# Binding a bacterial methylated-DNA–protein-cysteine methyltransferase

This site posed a problem of mixed chemistry. Acidic and basic side chains lay among aromatic rings and exposed backbone, so a binder had to cover nonpolar surface while satisfying nearby polar groups. The target was a bacterial methylated-DNA–protein-cysteine methyltransferase, and the 63-residue minibinder met it with an N-terminal loop and two helices.

Target sequence: MKFAYYKTDFDPDKTFIEIGYEKDFIKSIKLLDGISHKDEKSKISDKCFKELEEYFKGKRKKFTVKFKAHGTEFQEKCWKELLKIPYGQTKTYGQIAEEIKNPKAARAVGNANNKNPLWIIIPCHRVLGKNGSLTGYAGGLKIKEKLLKLEKENL

Starting binder: DDVPFEEERTREERIKDLFELLAEMFYDLEEVFKKNPGGDLEEEAMEVIEDYEEVFEDVIKKL

All structures and outcomes here were computed predictions, not measurements. Each round made substitutions in the baseline, the best binder up to that point.

## Helix 2 and the N-terminal loop

Round 1 changed aspartate 51 to asparagine. The aspartate had hydrogen-bonded to the target's backbone at Ala106, Arg107 and Ala108, where a helix begins. Against the baseline, the variant likely lost on binding. Asn51 dropped the bond to Ala108, perhaps because an amide accepts backbone hydrogen bonds less well than a carboxylate.

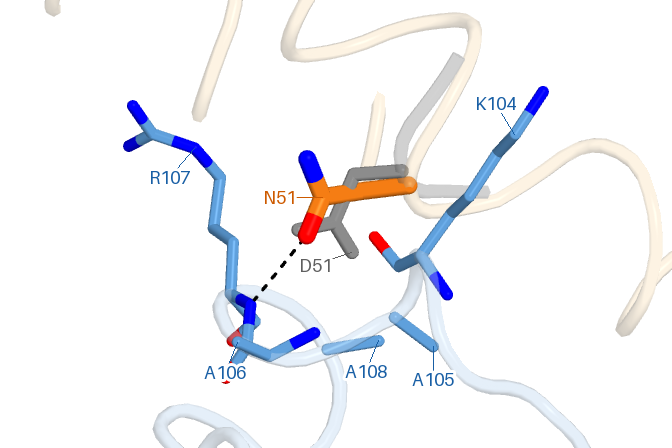
Aspartate 51 to asparagine beside target Lys104 to Ala108, with the old side chain gray, the new one orange and target residues blue. The close-ups each come from a single predicted structure, whose polar contacts are dashed; the description keeps to bonds found in a majority of the models.

Round 2 changed proline 4 to alanine and tyrosine 52 to phenylalanine. The proline had rested on target Phe67 and paired backbones with Ala69, while the tyrosine touched Ala108 and hydrogen-bonded to Asn111. Once both were in place, the binder was predicted to bind more loosely. Ala4 kept its contacts, but Phe52 had no hydroxyl for Asn111. That loss or a floppier loop could have been responsible.

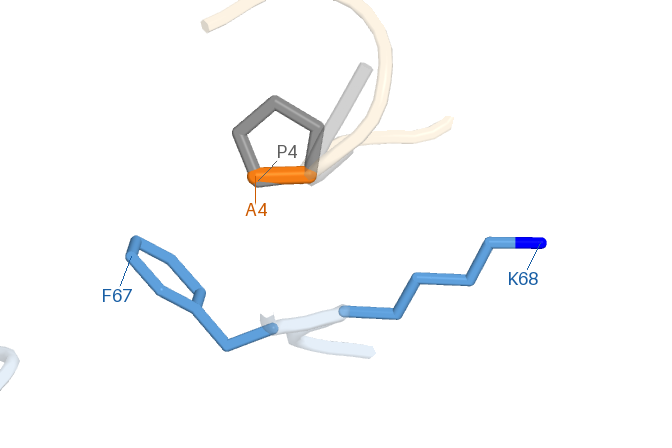
Proline 4 to alanine beside target Phe67 and Lys68.

Round 3 changed glutamate 6, whose backbone hydrogen-bonded to target Glu76, to lysine. After this substitution, the binder showed a predicted gain in affinity, and it became the baseline. Lys6 made the same bond, so the benefit probably came from relieving repulsion near Glu76.

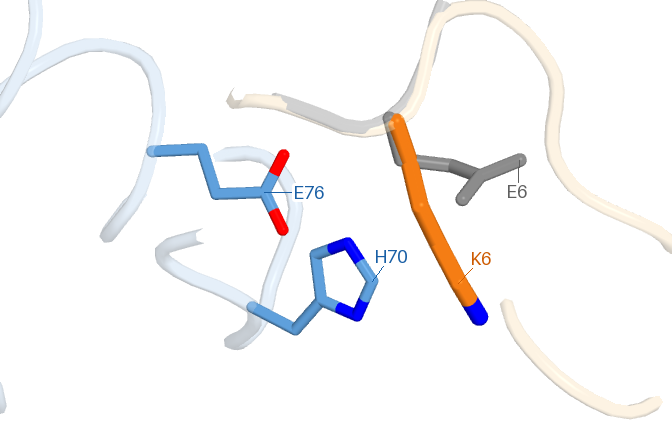
Glutamate 6 to lysine near target His70 and Glu76.

## The surface around target Phe74

Round 4 changed glutamate 24 to glutamine and valine 55 to isoleucine. The glutamate had hydrogen-bonded to target Gln75, and the valine had touched Phe74 and Asn102. According to the prediction, the binder was no better or worse at holding the target, and the baseline stayed. Gln24 moved to Asn111, while Ile55 kept Phe74 and traded Asn102 for Ala105, apparently an even exchange overall.

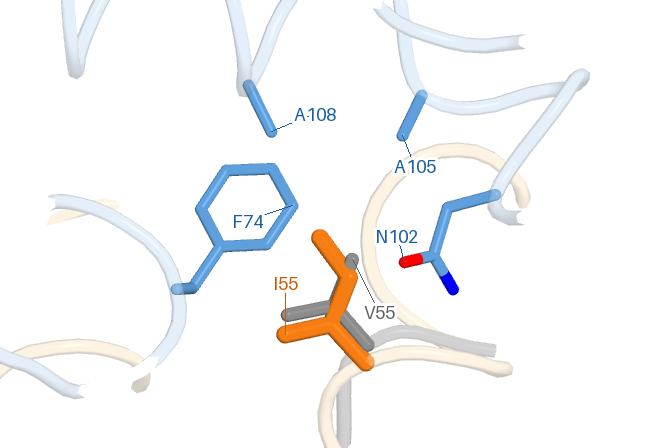
Valine 55 to isoleucine among target Phe74, Asn102, Ala105 and Ala108.

Round 5 changed glutamate 20, which lay against target Thr72, to methionine, and aspartate 58, which hydrogen-bonded to Asn102, to histidine. The pair likely disfavored complex formation. Both new residues kept those contacts, and although the binder's Val55 left Asn102, no clear cause emerged.

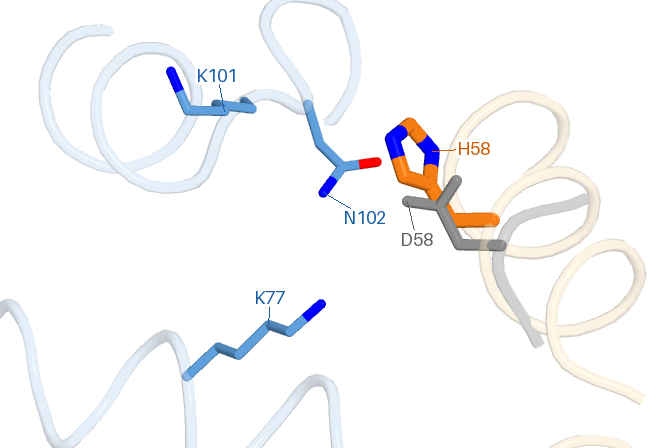
Aspartate 58 to histidine near target Lys77, Lys101 and Asn102.

Round 6 changed valine 55, next to target Phe74 and Asn102, to methionine. With it, the binder likely ranked below the baseline. Met55 reached beyond Phe74 to Ala105 and Ala108, while the binder's Asp51 lost its hold on Ala105 and Ala106. The longer chain may have crowded that neighbor.

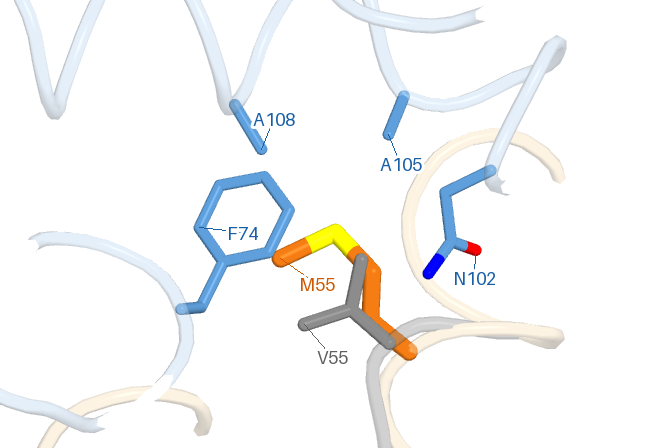
Valine 55 to methionine among target Phe74, Asn102, Ala105 and Ala108.

## From target Arg107 to Glu73

Round 7 changed proline 37, a loop residue with no lasting target contact, to aspartate, and aspartate 51, on the target's Ala106 to Ala108 backbone, to serine. Against the baseline, the pair likely won on binding by a wide margin, and both were carried forward. Ser51 bonded to the backbone of Arg107 and Ala108, and the binder's Asp28 and Glu44 gained salt bridges to Arg107. The small serine may have allowed a closer fit, though Asp37, still away from the target, could have helped indirectly.

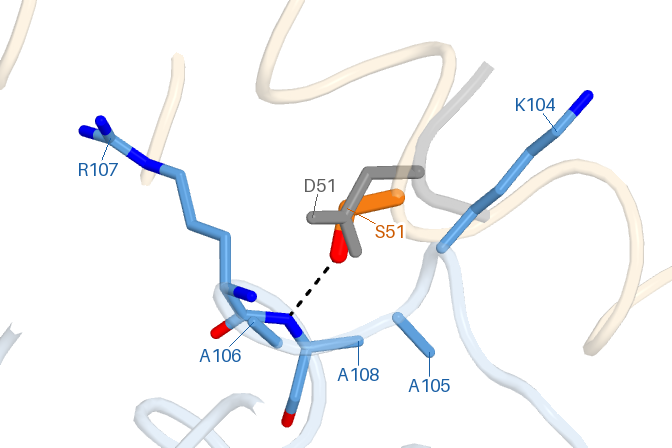
Aspartate 51 to serine beside target Lys104 to Ala108.

Round 8 changed arginine 14, salt-bridged to target Glu73, to tyrosine, and valine 55, against Phe74, to proline. Once both were made, the binder was expected to bind far more loosely. It shifted on the target, Tyr14 only grazed Thr72, and the N-terminal loop lost hydrogen bonds to target Lys68, Gly71 and Glu76. Proline plausibly distorted helix 2, although this round did not separate the substitutions.

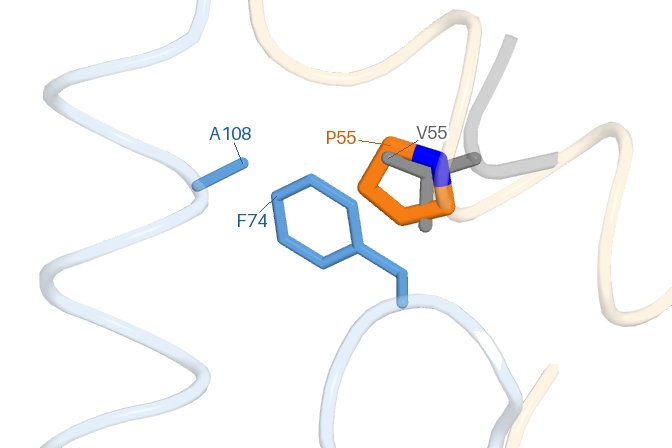
Valine 55 to proline near target Phe74 and Ala108, with the earlier binder superimposed on the new pose.

Round 9 changed arginine 9 to phenylalanine and tyrosine 52 to tryptophan. The arginine had bonded to the target's Gly71 backbone and salt-bridged Glu76, and the tyrosine had bonded to Asn111. After these substitutions, modelled affinity fell below the baseline's. The new rings lay against the target but made none of those polar links, and the binder's Asp28 also lost Asn111. Added bulk seemed a poor replacement for hydrogen bonds.

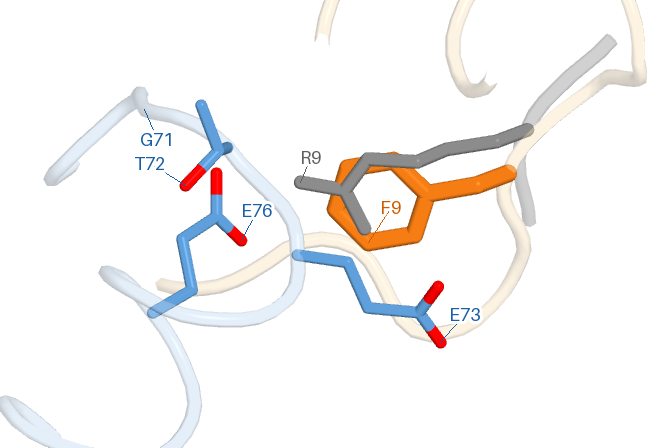
Arginine 9 to phenylalanine beside target Gly71, Thr72, Glu73 and Glu76.

Round 10 changed glutamate 54, which only brushed target Asn102, Pro103 and Lys104, to glycine. The prediction had the binder holding the target about as well as before, so the baseline stood. Gly54 just skimmed Asn102, suggesting that the side chain had contributed little.

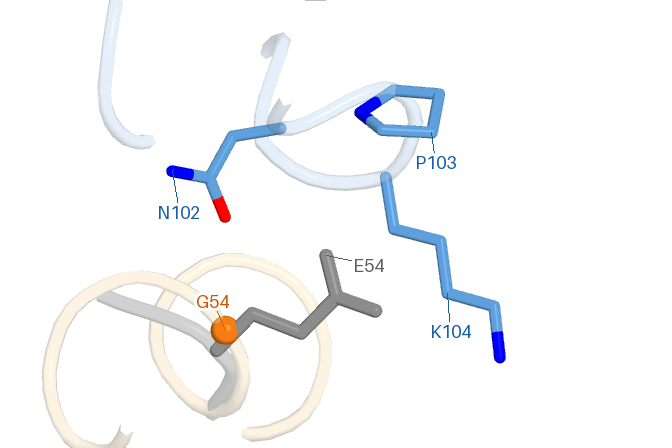
Glutamate 54 to glycine near target Asn102, Pro103 and Lys104.

Round 11 combined arginine 14 to tyrosine, at the salt bridge with target Glu73, and glutamate 54 to glycine, at the fringe near Asn102. Together they likely favored complex formation, and both entered the baseline. Tyr14 lay against Glu73 and hydrogen-bonded to it, and the binder's Lys62 no longer sat close to target Lys77. Since Gly54 alone had been neutral, the tyrosine probably supplied the gain, which also pointed to the proline in round 8.

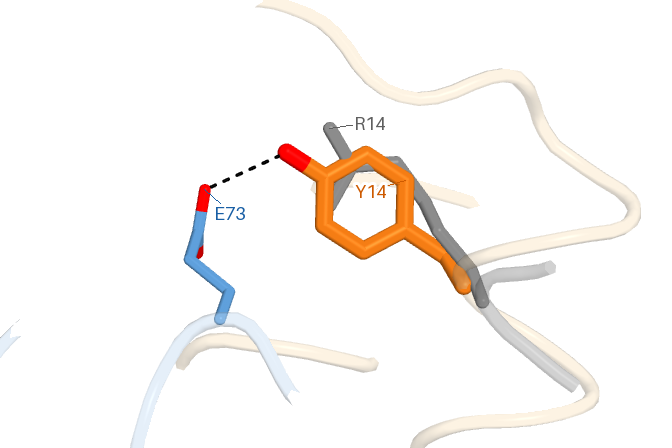
Arginine 14 to tyrosine beside target Glu73.

## The target's Gly71 to Leu83 stretch

Round 12 changed phenylalanine 5 to tyrosine and arginine 9 to serine. The phenylalanine had nestled among target Ala69, Glu76, Trp79, Lys80 and Leu83, and the arginine had held Gly71 and Glu76. With both, the binder likely ranked far below the baseline. No reliable bound structure emerged to inspect. A hydroxyl may have fitted poorly in the largely nonpolar pocket, and serine was probably too short to replace arginine.

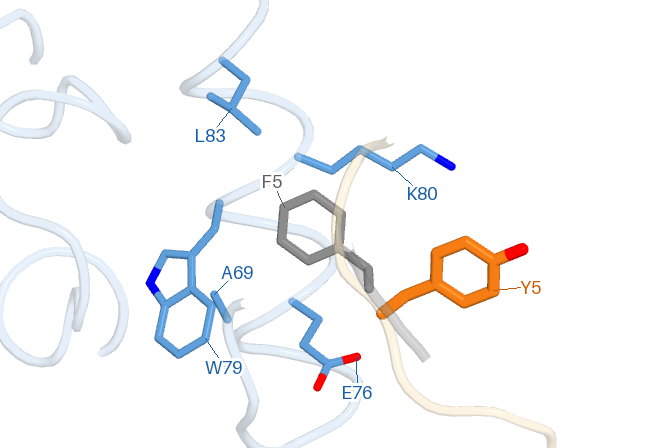
Phenylalanine 5 to tyrosine among target Ala69, Glu76, Trp79, Lys80 and Leu83.

Round 13 changed lysine 6, backbone-bonded to target Glu76, to arginine, and glutamate 50, in glancing contact with Lys104, to methionine. Against the baseline, the variant likely tied on binding and was not kept. Arg6 added a salt bridge to Glu76 and a bond to the Gly71 backbone, while Met50 stayed peripheral. Either basic residue seemed adequate at position 6.

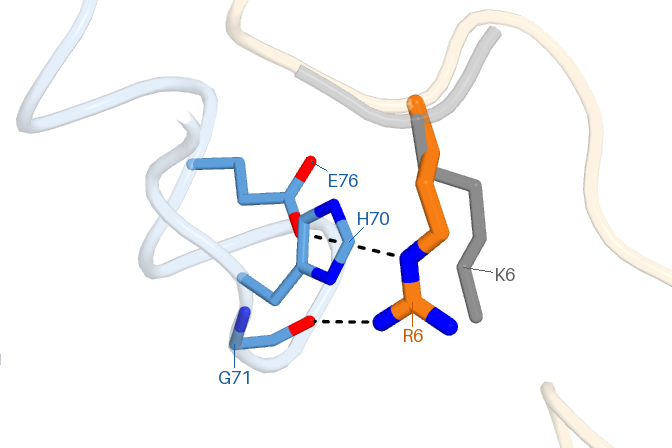
Lysine 6 to arginine near target His70, Gly71 and Glu76.

Round 14 changed arginine 9, the partner of target Gly71 and Glu76, to glutamate, and aspartate 17, which touched Thr72 and bonded to the Glu73 backbone, to tryptophan. Once they were introduced, the binder was predicted to bind much more loosely. Its placement was too uncertain to read contacts from. Glu9 could have repelled target Glu76, and tryptophan could not have accepted the aspartate's hydrogen bond.

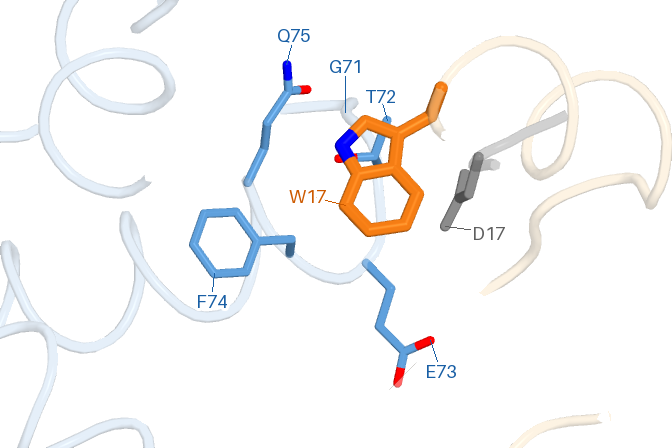
Aspartate 17 to tryptophan beside target Gly71 to Gln75.

## Target Phe25, Phe74 and the Arg107 helix

Round 15 changed aspartate 2, against target Phe25, to isoleucine, and serine 51, bonded to the backbone of Ala105, Arg107 and Ala108, to glutamine. After these substitutions, predicted affinity dropped sharply. Ile2 still touched Phe25, but Gln51 bonded only to Arg107, which lost its salt bridge with the binder's Glu44. Glutamine was probably too long here, though it was not tested alone.

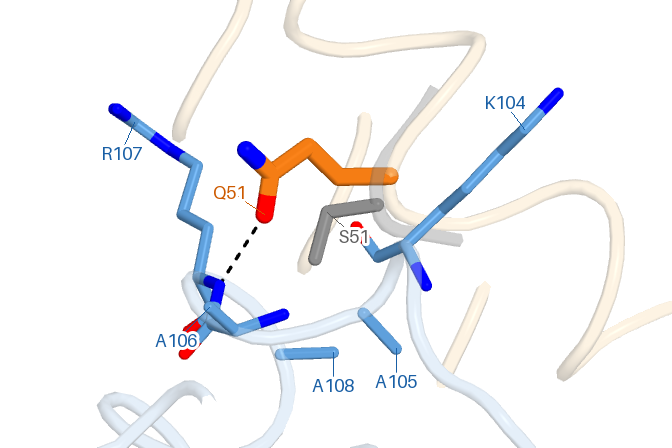
Serine 51 to glutamine beside target Lys104 to Ala108.

Round 16 changed tyrosine 14, hydrogen-bonded to target Glu73, to tryptophan, and valine 55, against Phe74, to alanine. According to the prediction, the binder became worse at holding the target. Both residues still touched their partners, but Trp14 made no hydrogen bond, and the binder's Ser51 lost its bonds to Ala105 and Arg107. Either the missing hydroxyl or an underfilled position 55 could have mattered.

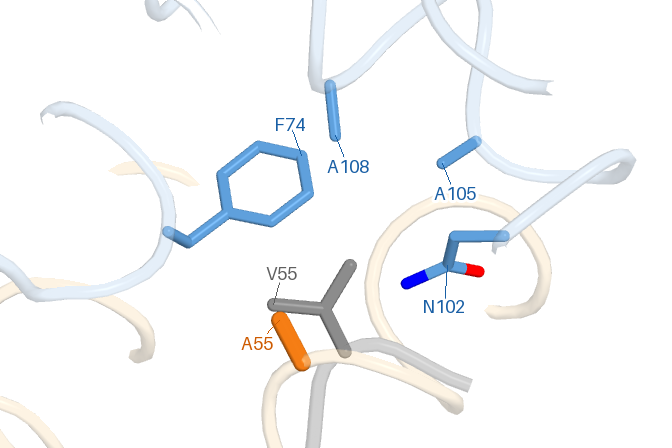
Valine 55 to alanine among target Phe74, Asn102, Ala105 and Ala108.

Round 17 changed valine 55, on target Phe74, to glutamate. This likely disfavored complex formation strongly. Glu55 bonded to Asn102, but the binder's Asp28 and Glu44 lost their salt bridges to Arg107. Placing a charge against the aromatic ring was probably costly.

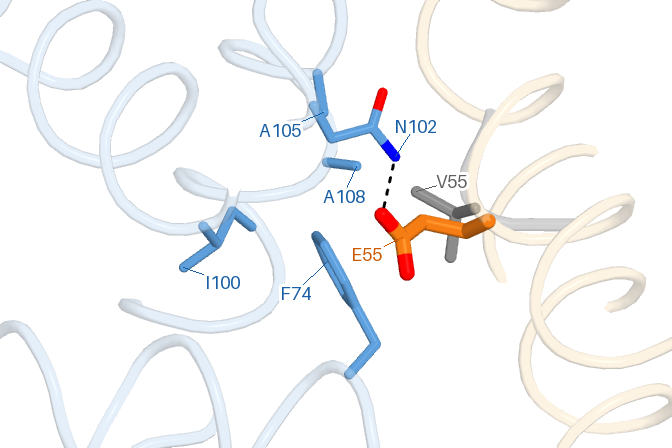
Valine 55 to glutamate among target Phe74, Ile100, Asn102, Ala105 and Ala108.

Round 18 changed valine 3 to tryptophan and valine 32 to glutamate. The valines had made only slight contact with target Lys68 and Arg107, respectively. With both, the binder likely ranked below the baseline. Trp3 spread over Phe25, Lys66 and Lys68, and Glu32 salt-bridged Arg107, but the binder's Glu44 lost Arg107 and its Leu21 left Phe74. The new contacts seemed to come at the expense of existing ones.

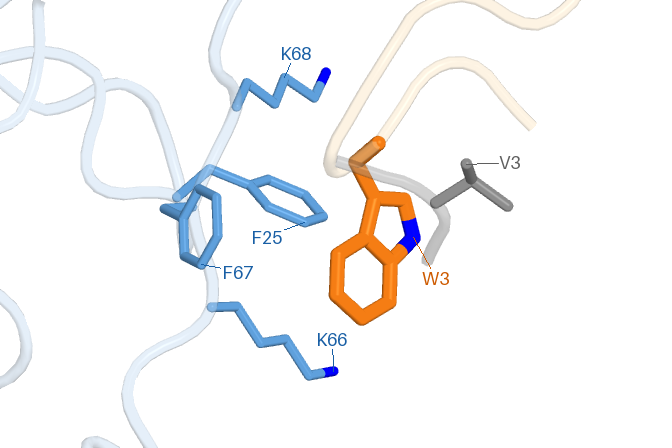
Valine 3 to tryptophan near target Phe25, Lys66, Phe67 and Lys68.

## What the target asked of a binder

The best design came from round 11 and carried Lys6, Tyr14, Asp37, Ser51 and Gly54. Its predicted binding was far better than the starting binder's, with a confidently modelled interface.

Final binder: DDVPFKEERTREEYIKDLFELLAEMFYDLEEVFKKNDGGDLEEEAMEVIESYEGVFEDVIKKL

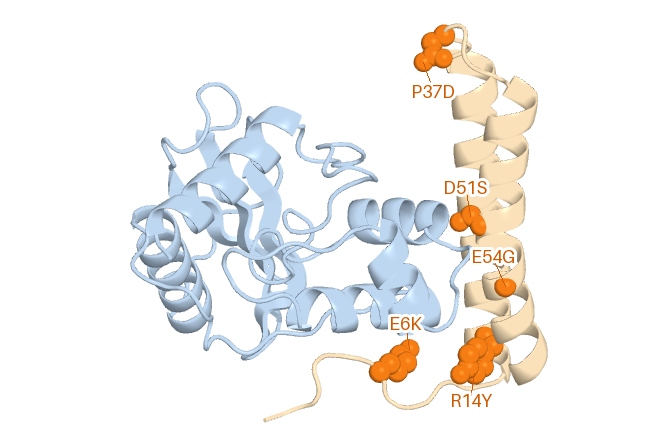
The final complex, with the target pale blue, the binder pale orange and side chains that differ from the start as orange spheres.

In the binder's N-terminal loop, the predictions favored Phe5 in the pocket by target Trp79, a basic residue at position 6, and Arg9 linking target Gly71 and Glu76. In helix 1, they favored Tyr14 and Asp17 hydrogen-bonding to target Glu73. In helix 2, they favored a small hydrogen-bonding residue at position 51, Tyr52 reaching target Asn111, and valine or perhaps isoleucine at position 55 against target Phe74. The binder's Asp28, Glu44 and Glu47 supplied acidic partners for target Arg107, while position 54 needed no side chain.

The predictions disfavored acids near target Glu76, amides at binder position 51, and long, very small, charged or helix-breaking residues at position 55. Much of this evidence came from paired substitutions, so individual preferences remained tentative. Extra contacts often brought no predicted gain when they disturbed the network around target Arg107.